Client: An arginine on one of the target's helices pairs with an aspartate in a loop of my 68-residue minibinder. The target is a CdiI immunity protein domain-containing protein from Curtobacterium.

Target sequence: MEDEDFYREVIRRAPRTTSLLGVEFNLDWQFDWPDAESVLVQDLDDAPLRDNEVLQTELDYLLNVLGTDSSVDDFFTYIDSGLDPLAETGQTSRTWLIGLRDRAARNVRNGDPVERGQTGEVL

Starting binder: MTVKELFEEVLESEDYERYIKLERYRAKIENMVKFISIILYEEGDEEVARWFLENLIRYLEEVRRRLQ

The predicted pose of the binder on its target:
């Protein structure tokens, strides 16, 4: 019961991330999507800047309170996520979440090309 | 129509892709409802529950359009 209270609070504090991990990556998600990258392109890269800002904030919280791979795996189970980062990428679940946060942060730094106009500056 | 009857009809028709779409819509809807229930029932957080609910409403509108 205490663990359930904790994971319910995580859902409350991280609803956008919970929706990504549990609704977009539902147990049947692979019938909708050819791979996890396609989901991230839609839900992060092609999403408005504000969505990436919220996701970054939620993932900072999530990574702070889910300090182990076991706790991340238990959260994924609690929300009925169909995503298995180890099977998809060889990464542990917490490492995969760190990569997700870093992607959101990169998108925030790069800005929304639609809103700002594209400069064309690339490294 | 029972689930069995629907499944057999899909297997014998050109509507297999439509059936798969409906199954995928169902999986998302179930998780959205679960999260709404958890947040309202156990956490009592109307603001977060409303966010999930608005997502569900938007998704149901999309499903309806696809079924038209």
């Amino acid at each position: 019961m205490e663990d359930e209270d904790f994971y319910r609070e995580v859902i409350r504090r991280a609803p956008r991330t919970t929706s990504l991990l549990g609704v977009e990556f539902n147990l049947d998600w692979q019938f909708d999507w050819p791979d996890a990258e396609s989901v991230l392109v839609q839900d992060l890269d092609d999403a408005p800047l504000r969505d990436n800002e919220v996701l970054q904030t939620e993932l900072d919280y999530l990574l702070n309170v889910l300090g182990t791979d076991s706790s991340v795996d238990d959260f994924f189970t609690y929300i009925d996520s169909g995503l298995d980062p180890l099977a998809e990428t060889g990464q542990t679940s917490r490492t995969w979440l760190i990569g997700l946060r870093d992607r959101a942060a990169r998108n925030v730094r790069n800005g929304d090309p639609v809103e700002r106009g594209q400069t064309g500056e690339v490294l | 129509m029972t689930v069995k009857e629907l499944f057999e009809e899909v297997l014998e028709s050109e509507d297999y892709e439509r059936y798969i779409k409906l199954e995928r819509y169902r999986a998302k809807i179930e998780n959205m409802v679960k999260f709404i229930s958890i947040i309202l029932y156990e956490e009592g957080d109307e603001e977060v529950a409303r966010w999930f609910l608005e997502n569900l409403i938007r998704y149901l509108e999309e499903v309806r359009r696809r079924l038209q």

Consultant: That is target Arg12, meeting binder Asp45. The binder's third and fourth helices supply the rest of the interface. Every structure and outcome here is a prediction, with no measured affinity behind it.

Client: Would p.Asn31Gln + p.Ile39Met + p.Glu62Arg help or hurt the interaction?

Consultant: Help greatly, by prediction, making this mutant the baseline. On helix 3, the longer Gln31 keeps a hydrogen bond to target Gly22's backbone and adds one to Ile79's. Flexible Met39 retains target Ile11 and Arg12 and reaches Arg8, while Arg62 makes no lasting contact. No edit can be credited alone.

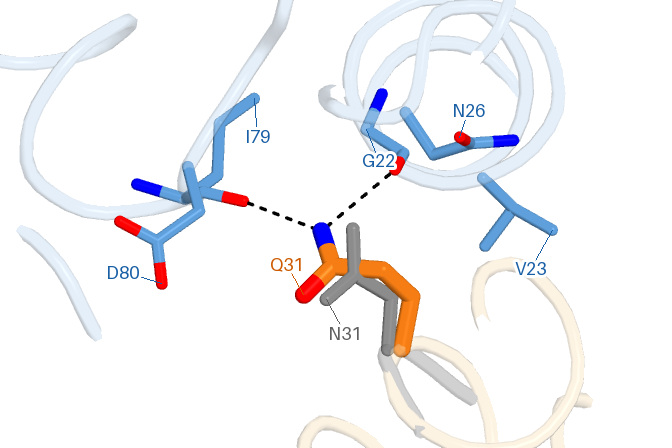
Binder p.Asn31Gln near target Gly22 and Ile79, with the old side chain gray, the new orange and target residues blue. Only one of the repeated predictions is pictured each time, with dashes for its possible hydrogen bonds; the text counts only contacts that most of the models share.

Client: Is p.Ala27Ser + p.Glu43Asp + p.Asp45Ala + p.Trp51Leu likely to gain or lose affinity?

Consultant: Likely to lose it. Ser27 hydrogen-bonds to target Asn26, but positions 43 and 45 give up their salt bridges to the target's arginines. Leu51 only grazes the target's Pro15 and Arg16, which the broad tryptophan covered.

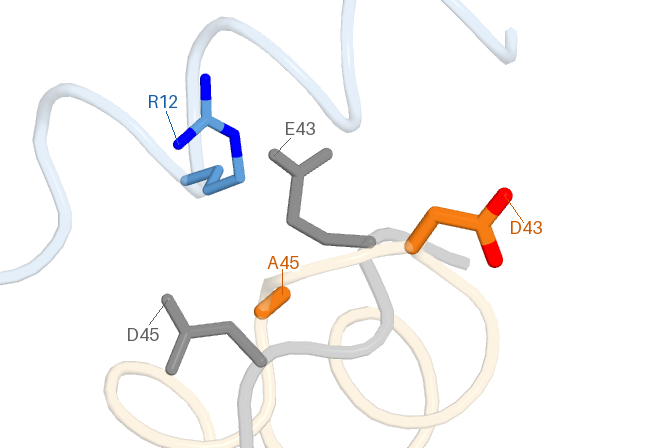
Binder p.Glu43Asp + p.Asp45Ala beside target Arg12.

Client: What is your estimate for p.Arg26Lys + p.Met39Glu + p.Glu42Gln?

Consultant: Much weaker binding, by this estimate. Glu39 loses target Arg8 and Ile11, Gln42 trades a salt bridge to Arg8 for a hydrogen bond, and Lys26 drops a faint contact with target Asp28. A charge may suit the greasy spot by Ile11 poorly.

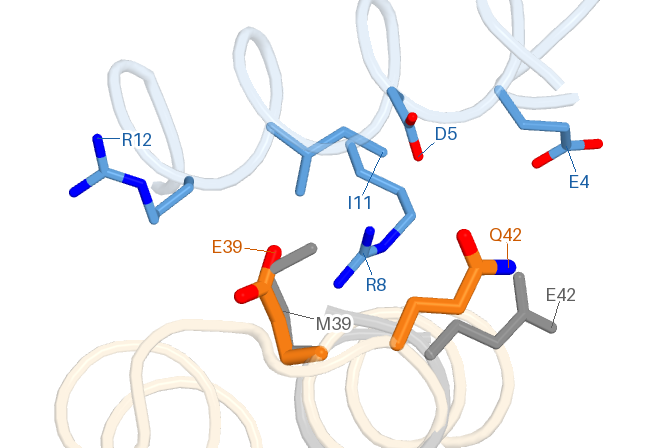
Binder p.Met39Glu + p.Glu42Gln near target Arg8, Ile11 and Arg12.

Client: True or false: p.Arg24Tyr + p.Ile38Tyr + p.Glu42Ala + p.Asn55Tyr weakens binding.

Consultant: True, it is predicted to be far weaker. The tyrosines add packing and hydrogen bonds to target Asp32, Tyr78 and Glu24. Meanwhile Ala42 cannot form the salt bridge, and binder Gln31 stops packing against target Gly22 and Val23. New contacts do not guarantee a better fit.

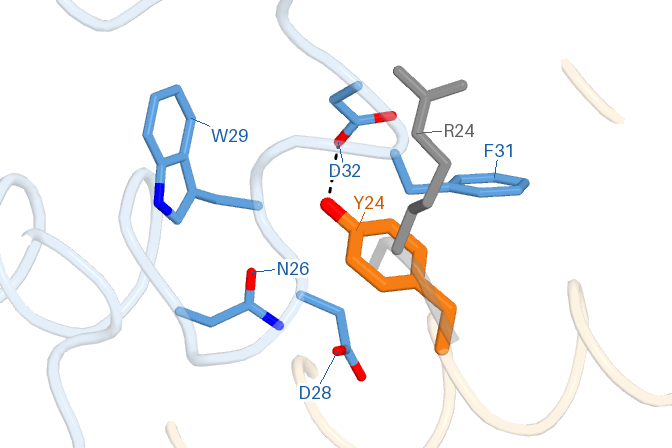
Binder p.Arg24Tyr near target Trp29, Phe31 and Asp32.

Client: Would p.Ala27Trp + p.Met39Leu + p.Glu43Gln help or hurt?

Consultant: Hurt badly, as modelled. Trp27 gains the target's Leu27 and Asp28, but branched Leu39 no longer reaches target Arg8. Neutral Gln43 replaces salt bridges to target Arg8 and Arg12 with a hydrogen bond to Arg12.

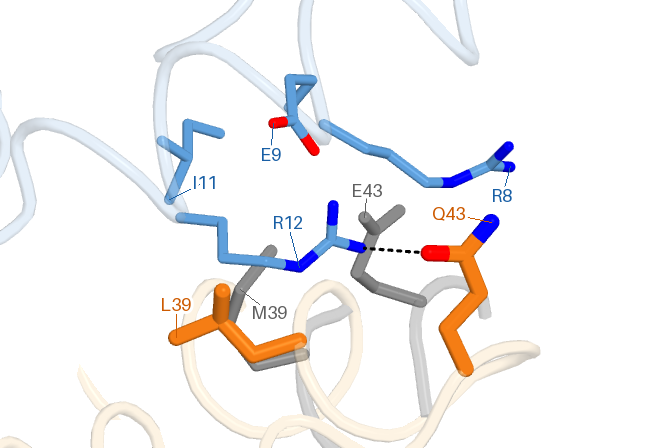
Binder p.Met39Leu + p.Glu43Gln near target Arg8, Ile11 and Arg12.

Client: Assess p.Gln31Glu + p.Phe35Lys + p.Glu43Arg.

Consultant: Likely to lose much affinity, and no reliable bound arrangement emerges. Binder Phe35 lay across target Ile11, Thr18, Gly22, Val23 and Ile79, a largely nonpolar patch that probably disfavors lysine. Glu31 would lack glutamine's hydrogen-bond donor, and Arg43 would face like charges.

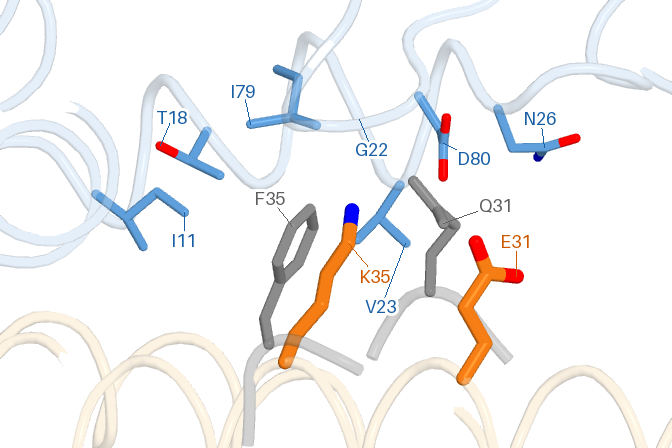
Binder p.Phe35Lys + p.Gln31Glu, overlaid on the baseline pose, near target Gly22, Val23 and Ile79.

Client: Does p.Leu6Arg + p.Ala27Arg + p.Met32Tyr + p.Asn55Glu strengthen, weaken or preserve binding?

Consultant: Strengthens it, by this estimate, so these edits join the baseline. Arg27 forms a salt bridge with target Asp28, which alanine only brushed, and Glu55 on helix 4 forms one with target Arg16. Tyr32 keeps methionine's contact with target Val23, and Arg6 lies outside the interface. Charge matching at the edges plausibly contributes.

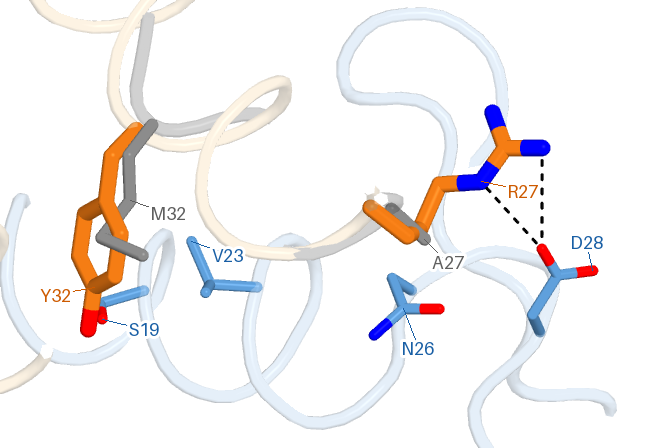
Binder p.Ala27Arg + p.Met32Tyr near target Val23, Asn26 and Asp28.

Client: True or false: p.Ile38Trp + p.Met39Phe + p.Glu42Trp makes a weaker binder.

Consultant: True, much weaker in the prediction. Trp38 reaches target Ile11 and Tyr78, but Phe39 loses target Arg12, and Trp42 merely rests against Arg8. Binder Phe35 also loses target Ile11, suggesting that the rings crowd this stretch.

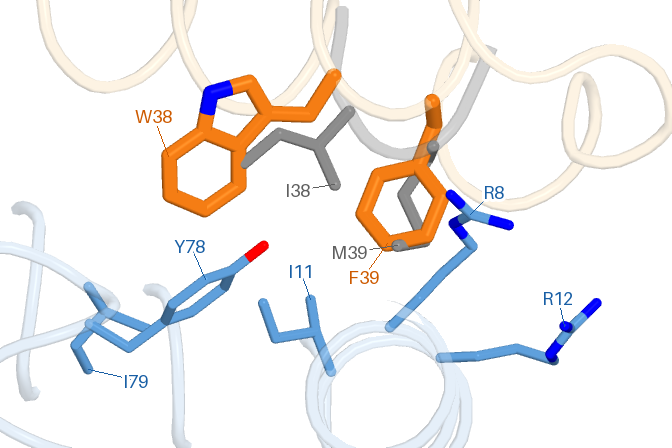
Binder p.Met39Phe + p.Ile38Trp near target Arg8, Ile11 and Tyr78.

Client: Would p.Met39Asp alone help or hurt?

Consultant: It is expected to hurt greatly. Short, charged Asp39 hardly reaches target Ile11 and Arg12, and binder Glu43 loses its bridge to target Arg8. Despite the nearby arginines, this position seems to need a long nonpolar chain.

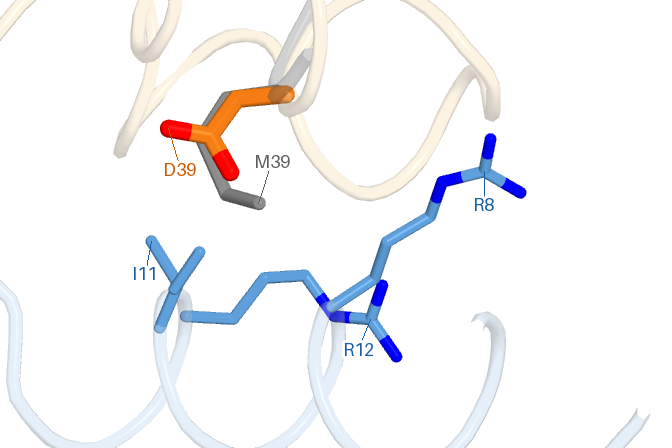
Binder p.Met39Asp beside target Arg8, Ile11 and Arg12.

Client: Is p.Ile38Val likely to gain or lose affinity?

Consultant: Likely neither. Valine sits against target Arg8 as isoleucine did, so the extra carbon appears dispensable. The baseline keeps Ile38.

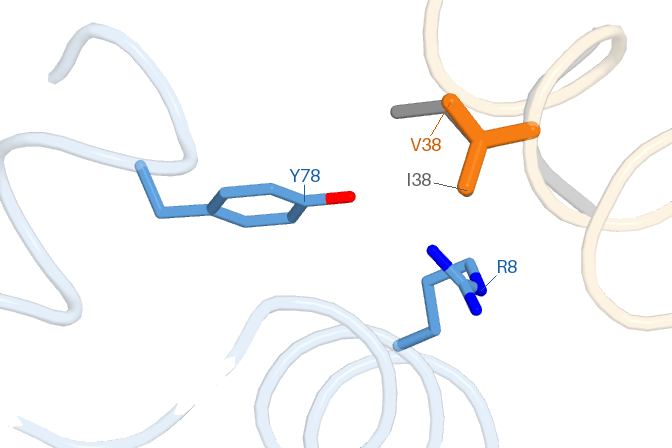
Binder p.Ile38Val near target Arg8 and Tyr78.

Client: Your best estimate for p.Ile38Gln + p.Glu42Gln + p.Val48Asp?

Consultant: Predicted binding weakens sharply, and the binder cannot be placed with confidence. Positions 38 and 42 met target Arg8, while Val48 on helix 4 lay against target Arg12. Making two nonpolar contacts polar may be responsible, though that is uncertain.

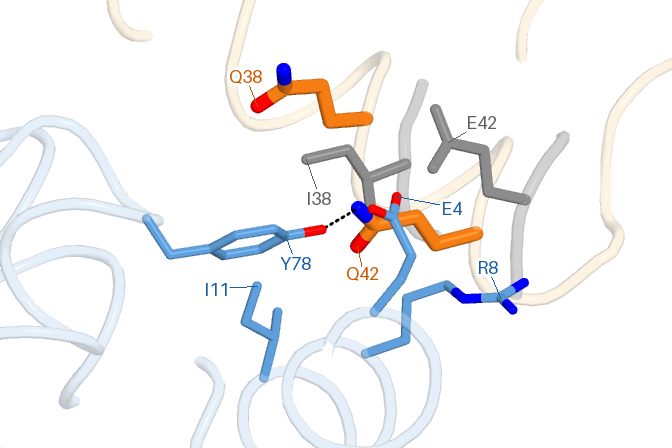
Binder p.Glu42Gln + p.Ile38Gln near target Arg8, Ile11 and Tyr78.

Client: True or false: p.Phe35His + p.Met39Phe + p.Asp45Asn + p.Phe52Ile weakens binding.

Consultant: True, severely so by prediction, with no trustworthy pose. The edits alter three side chains that packed against target Ile11 and remove the charge pairing position 45 with target Arg12. Their individual costs cannot be separated.

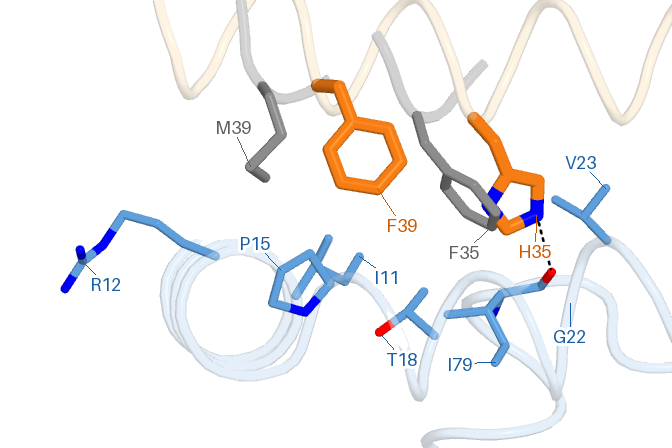
Binder p.Phe35His + p.Met39Phe near target Ile11, Arg12 and Gly22.

Client: Would p.Glu43Met help or hurt?

Consultant: Hurt, as computed. Methionine still touches target Arg8 but forfeits the salt bridges to Arg8 and Arg12. These apparently outweigh any repulsion between the binder's glutamate and target Glu9.

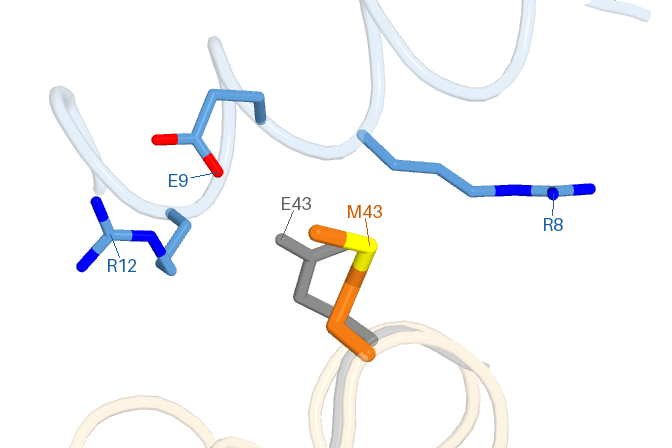
Binder p.Glu43Met near target Arg8, Glu9 and Arg12.

Client: And is p.Glu42Met likely to gain or lose affinity?

Consultant: Likely neither; affinity probably holds, and Glu42 stays. Packing against target Arg8 replaces the salt bridge, perhaps compensating for it. This charge therefore seems less important than its neighbor's.

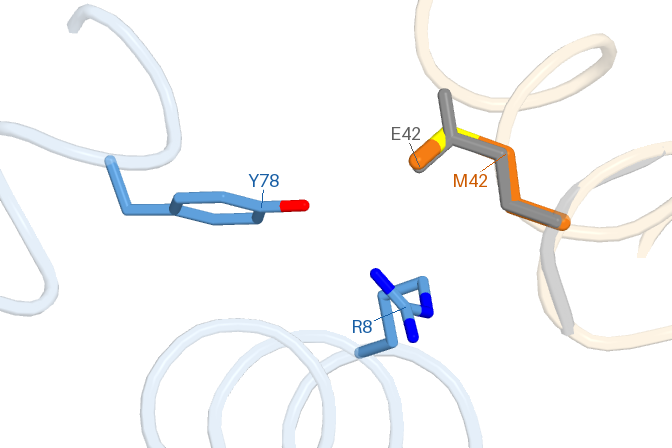
Binder p.Glu42Met near target Arg8 and Tyr78.

Client: How would you estimate p.Arg27Lys + p.Ile38Leu + p.Met39Glu + p.Phe52Glu?

Consultant: It weakens binding greatly, by this estimate. Lys27 keeps the bridge to target Asp28, but Leu38 and Glu39 make only glancing contacts. Glu52 hydrogen-bonds to target Ser19 instead of covering Ile11, Pro15 and Thr18. Lost nonpolar packing is a plausible cause.

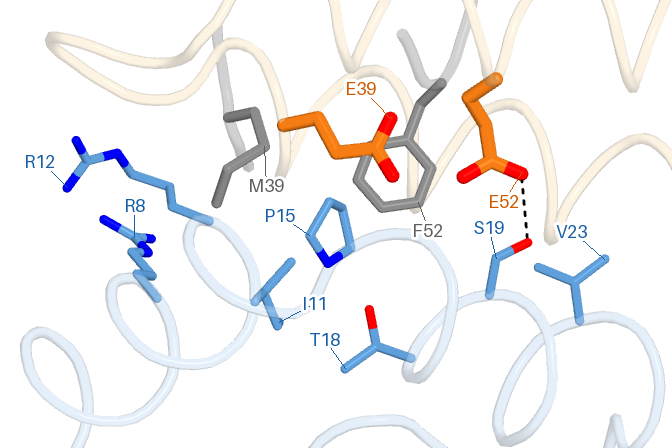
Binder p.Phe52Glu + p.Met39Glu near target Ile11, Pro15 and Ser19.

Client: True or false: p.Lys28Phe makes a weaker binder.

Consultant: False, it is predicted to be stronger and becomes the baseline. Lysine's salt bridge to target Glu24 gives way to a ring lying against Val23 and Glu24. Binder Tyr32 gains a hydrogen bond to target Ser19, though binder Glu55 loses its bridge. Covering the valine may be worth more than those charge pairs.

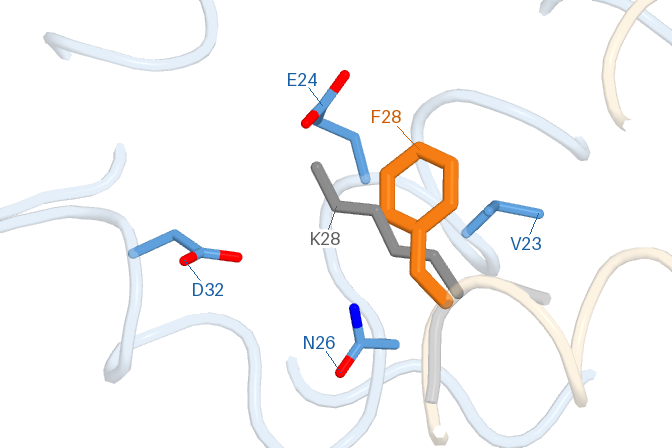
Binder p.Lys28Phe beside target Val23 and Glu24.

Client: Would p.Phe35Asp + p.Val48Ala + p.Phe52Tyr help or hurt?

Consultant: Hurt greatly, in a prediction that finds no dependable placement. Asp35 would put a charge on the central nonpolar patch, Ala48 would offer less to target Arg12 and Pro15, and Tyr52 would add a hydroxyl near target Ile11. The charge is my main suspect, but it is not isolated.

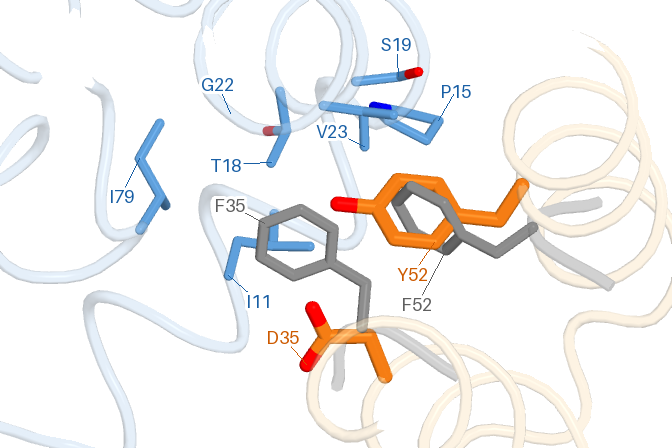
Binder p.Phe52Tyr + p.Phe35Asp near target Ile11, Pro15 and Thr18.

Client: Assess p.Arg24Lys + p.Phe35Tyr + p.Asp45His + p.Val48Ala.

Consultant: Likely a large loss of affinity. Tyr35 hydrogen-bonds to target Ile79's backbone but leaves Ile11, and Ala48 loses target Pro15. Lys24 and His45 still touch target Asp32 and Arg12, respectively, but without the salt bridges.

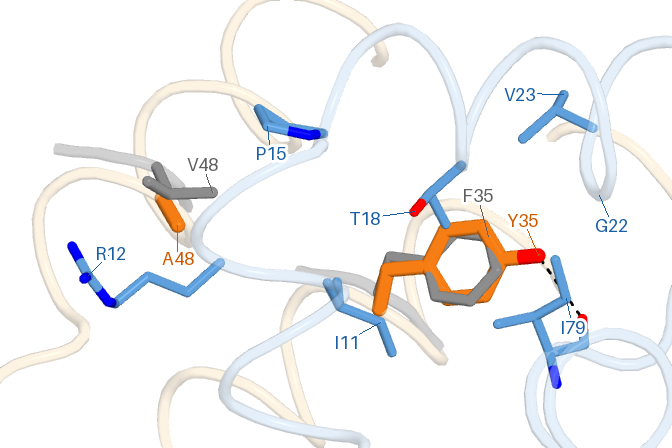
Binder p.Phe35Tyr + p.Val48Ala near target Ile11, Pro15 and Ile79.

Client: Does p.Phe28Trp strengthen, weaken or preserve binding?

Consultant: Weakens it markedly, by this estimate. Trp28 keeps target Val23 but loses Glu24. Binder Arg24 loses its bridge to target Asp32, and binder Arg27 stops packing against target Asp28. The larger ring may unsettle this end of the helix.

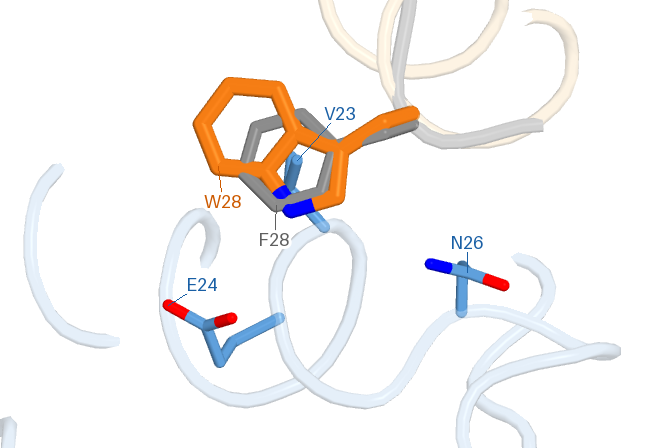
Binder p.Phe28Trp near target Val23, Glu24 and Asn26.

Client: Which design comes out best?

Consultant: The baseline carrying p.Leu6Arg + p.Ala27Arg + p.Lys28Phe + p.Asn31Gln + p.Met32Tyr + p.Ile39Met + p.Asn55Glu + p.Glu62Arg. It is predicted to bind far better than the start, with a confidently modelled interface.

Final binder: MTVKERFEEVLESEDYERYIKLERYRRFIEQYVKFISIMLYEEGDEEVARWFLEELIRYLERVRRRLQ

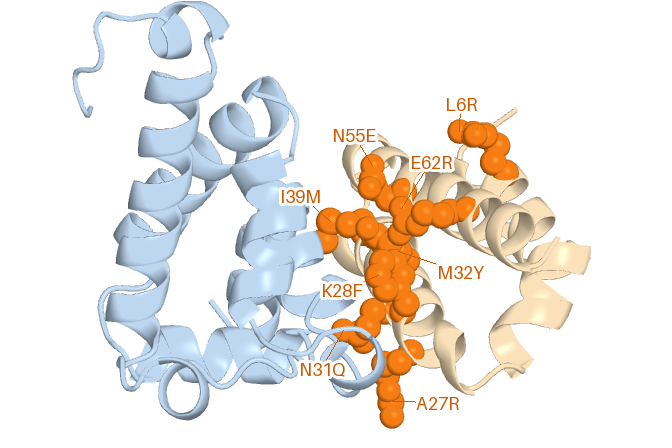
The final complex, with the target pale blue, the binder pale orange and side chains that differ from the start as orange spheres.

Client: So what does this target want from a binder?

Consultant: The predictions favor a nonpolar center: binder Phe35, Met39, Val48, Trp51 and Phe52 covering the target from Ile11 to Val23, with Phe28 on Val23. Beside them, binder Gln31 and Lys34 hydrogen-bond to the target's backbone.

At the edges they favor matching charges, with binder Glu43 and Asp45 facing target Arg8 and Arg12, and binder Arg24, Arg27 and Lys34 facing target Asp32, Asp28 and Asp80. Single edits support Phe28, Met39 and Glu43 most directly; the others rest on contacts and combined edits. The binder tolerates valine at 38 and methionine at 42.

The predictions disfavor charges in the nonpolar center, removing the acid at 43, crowding 38, 39 and 42 with rings, and enlarging 28 to tryptophan.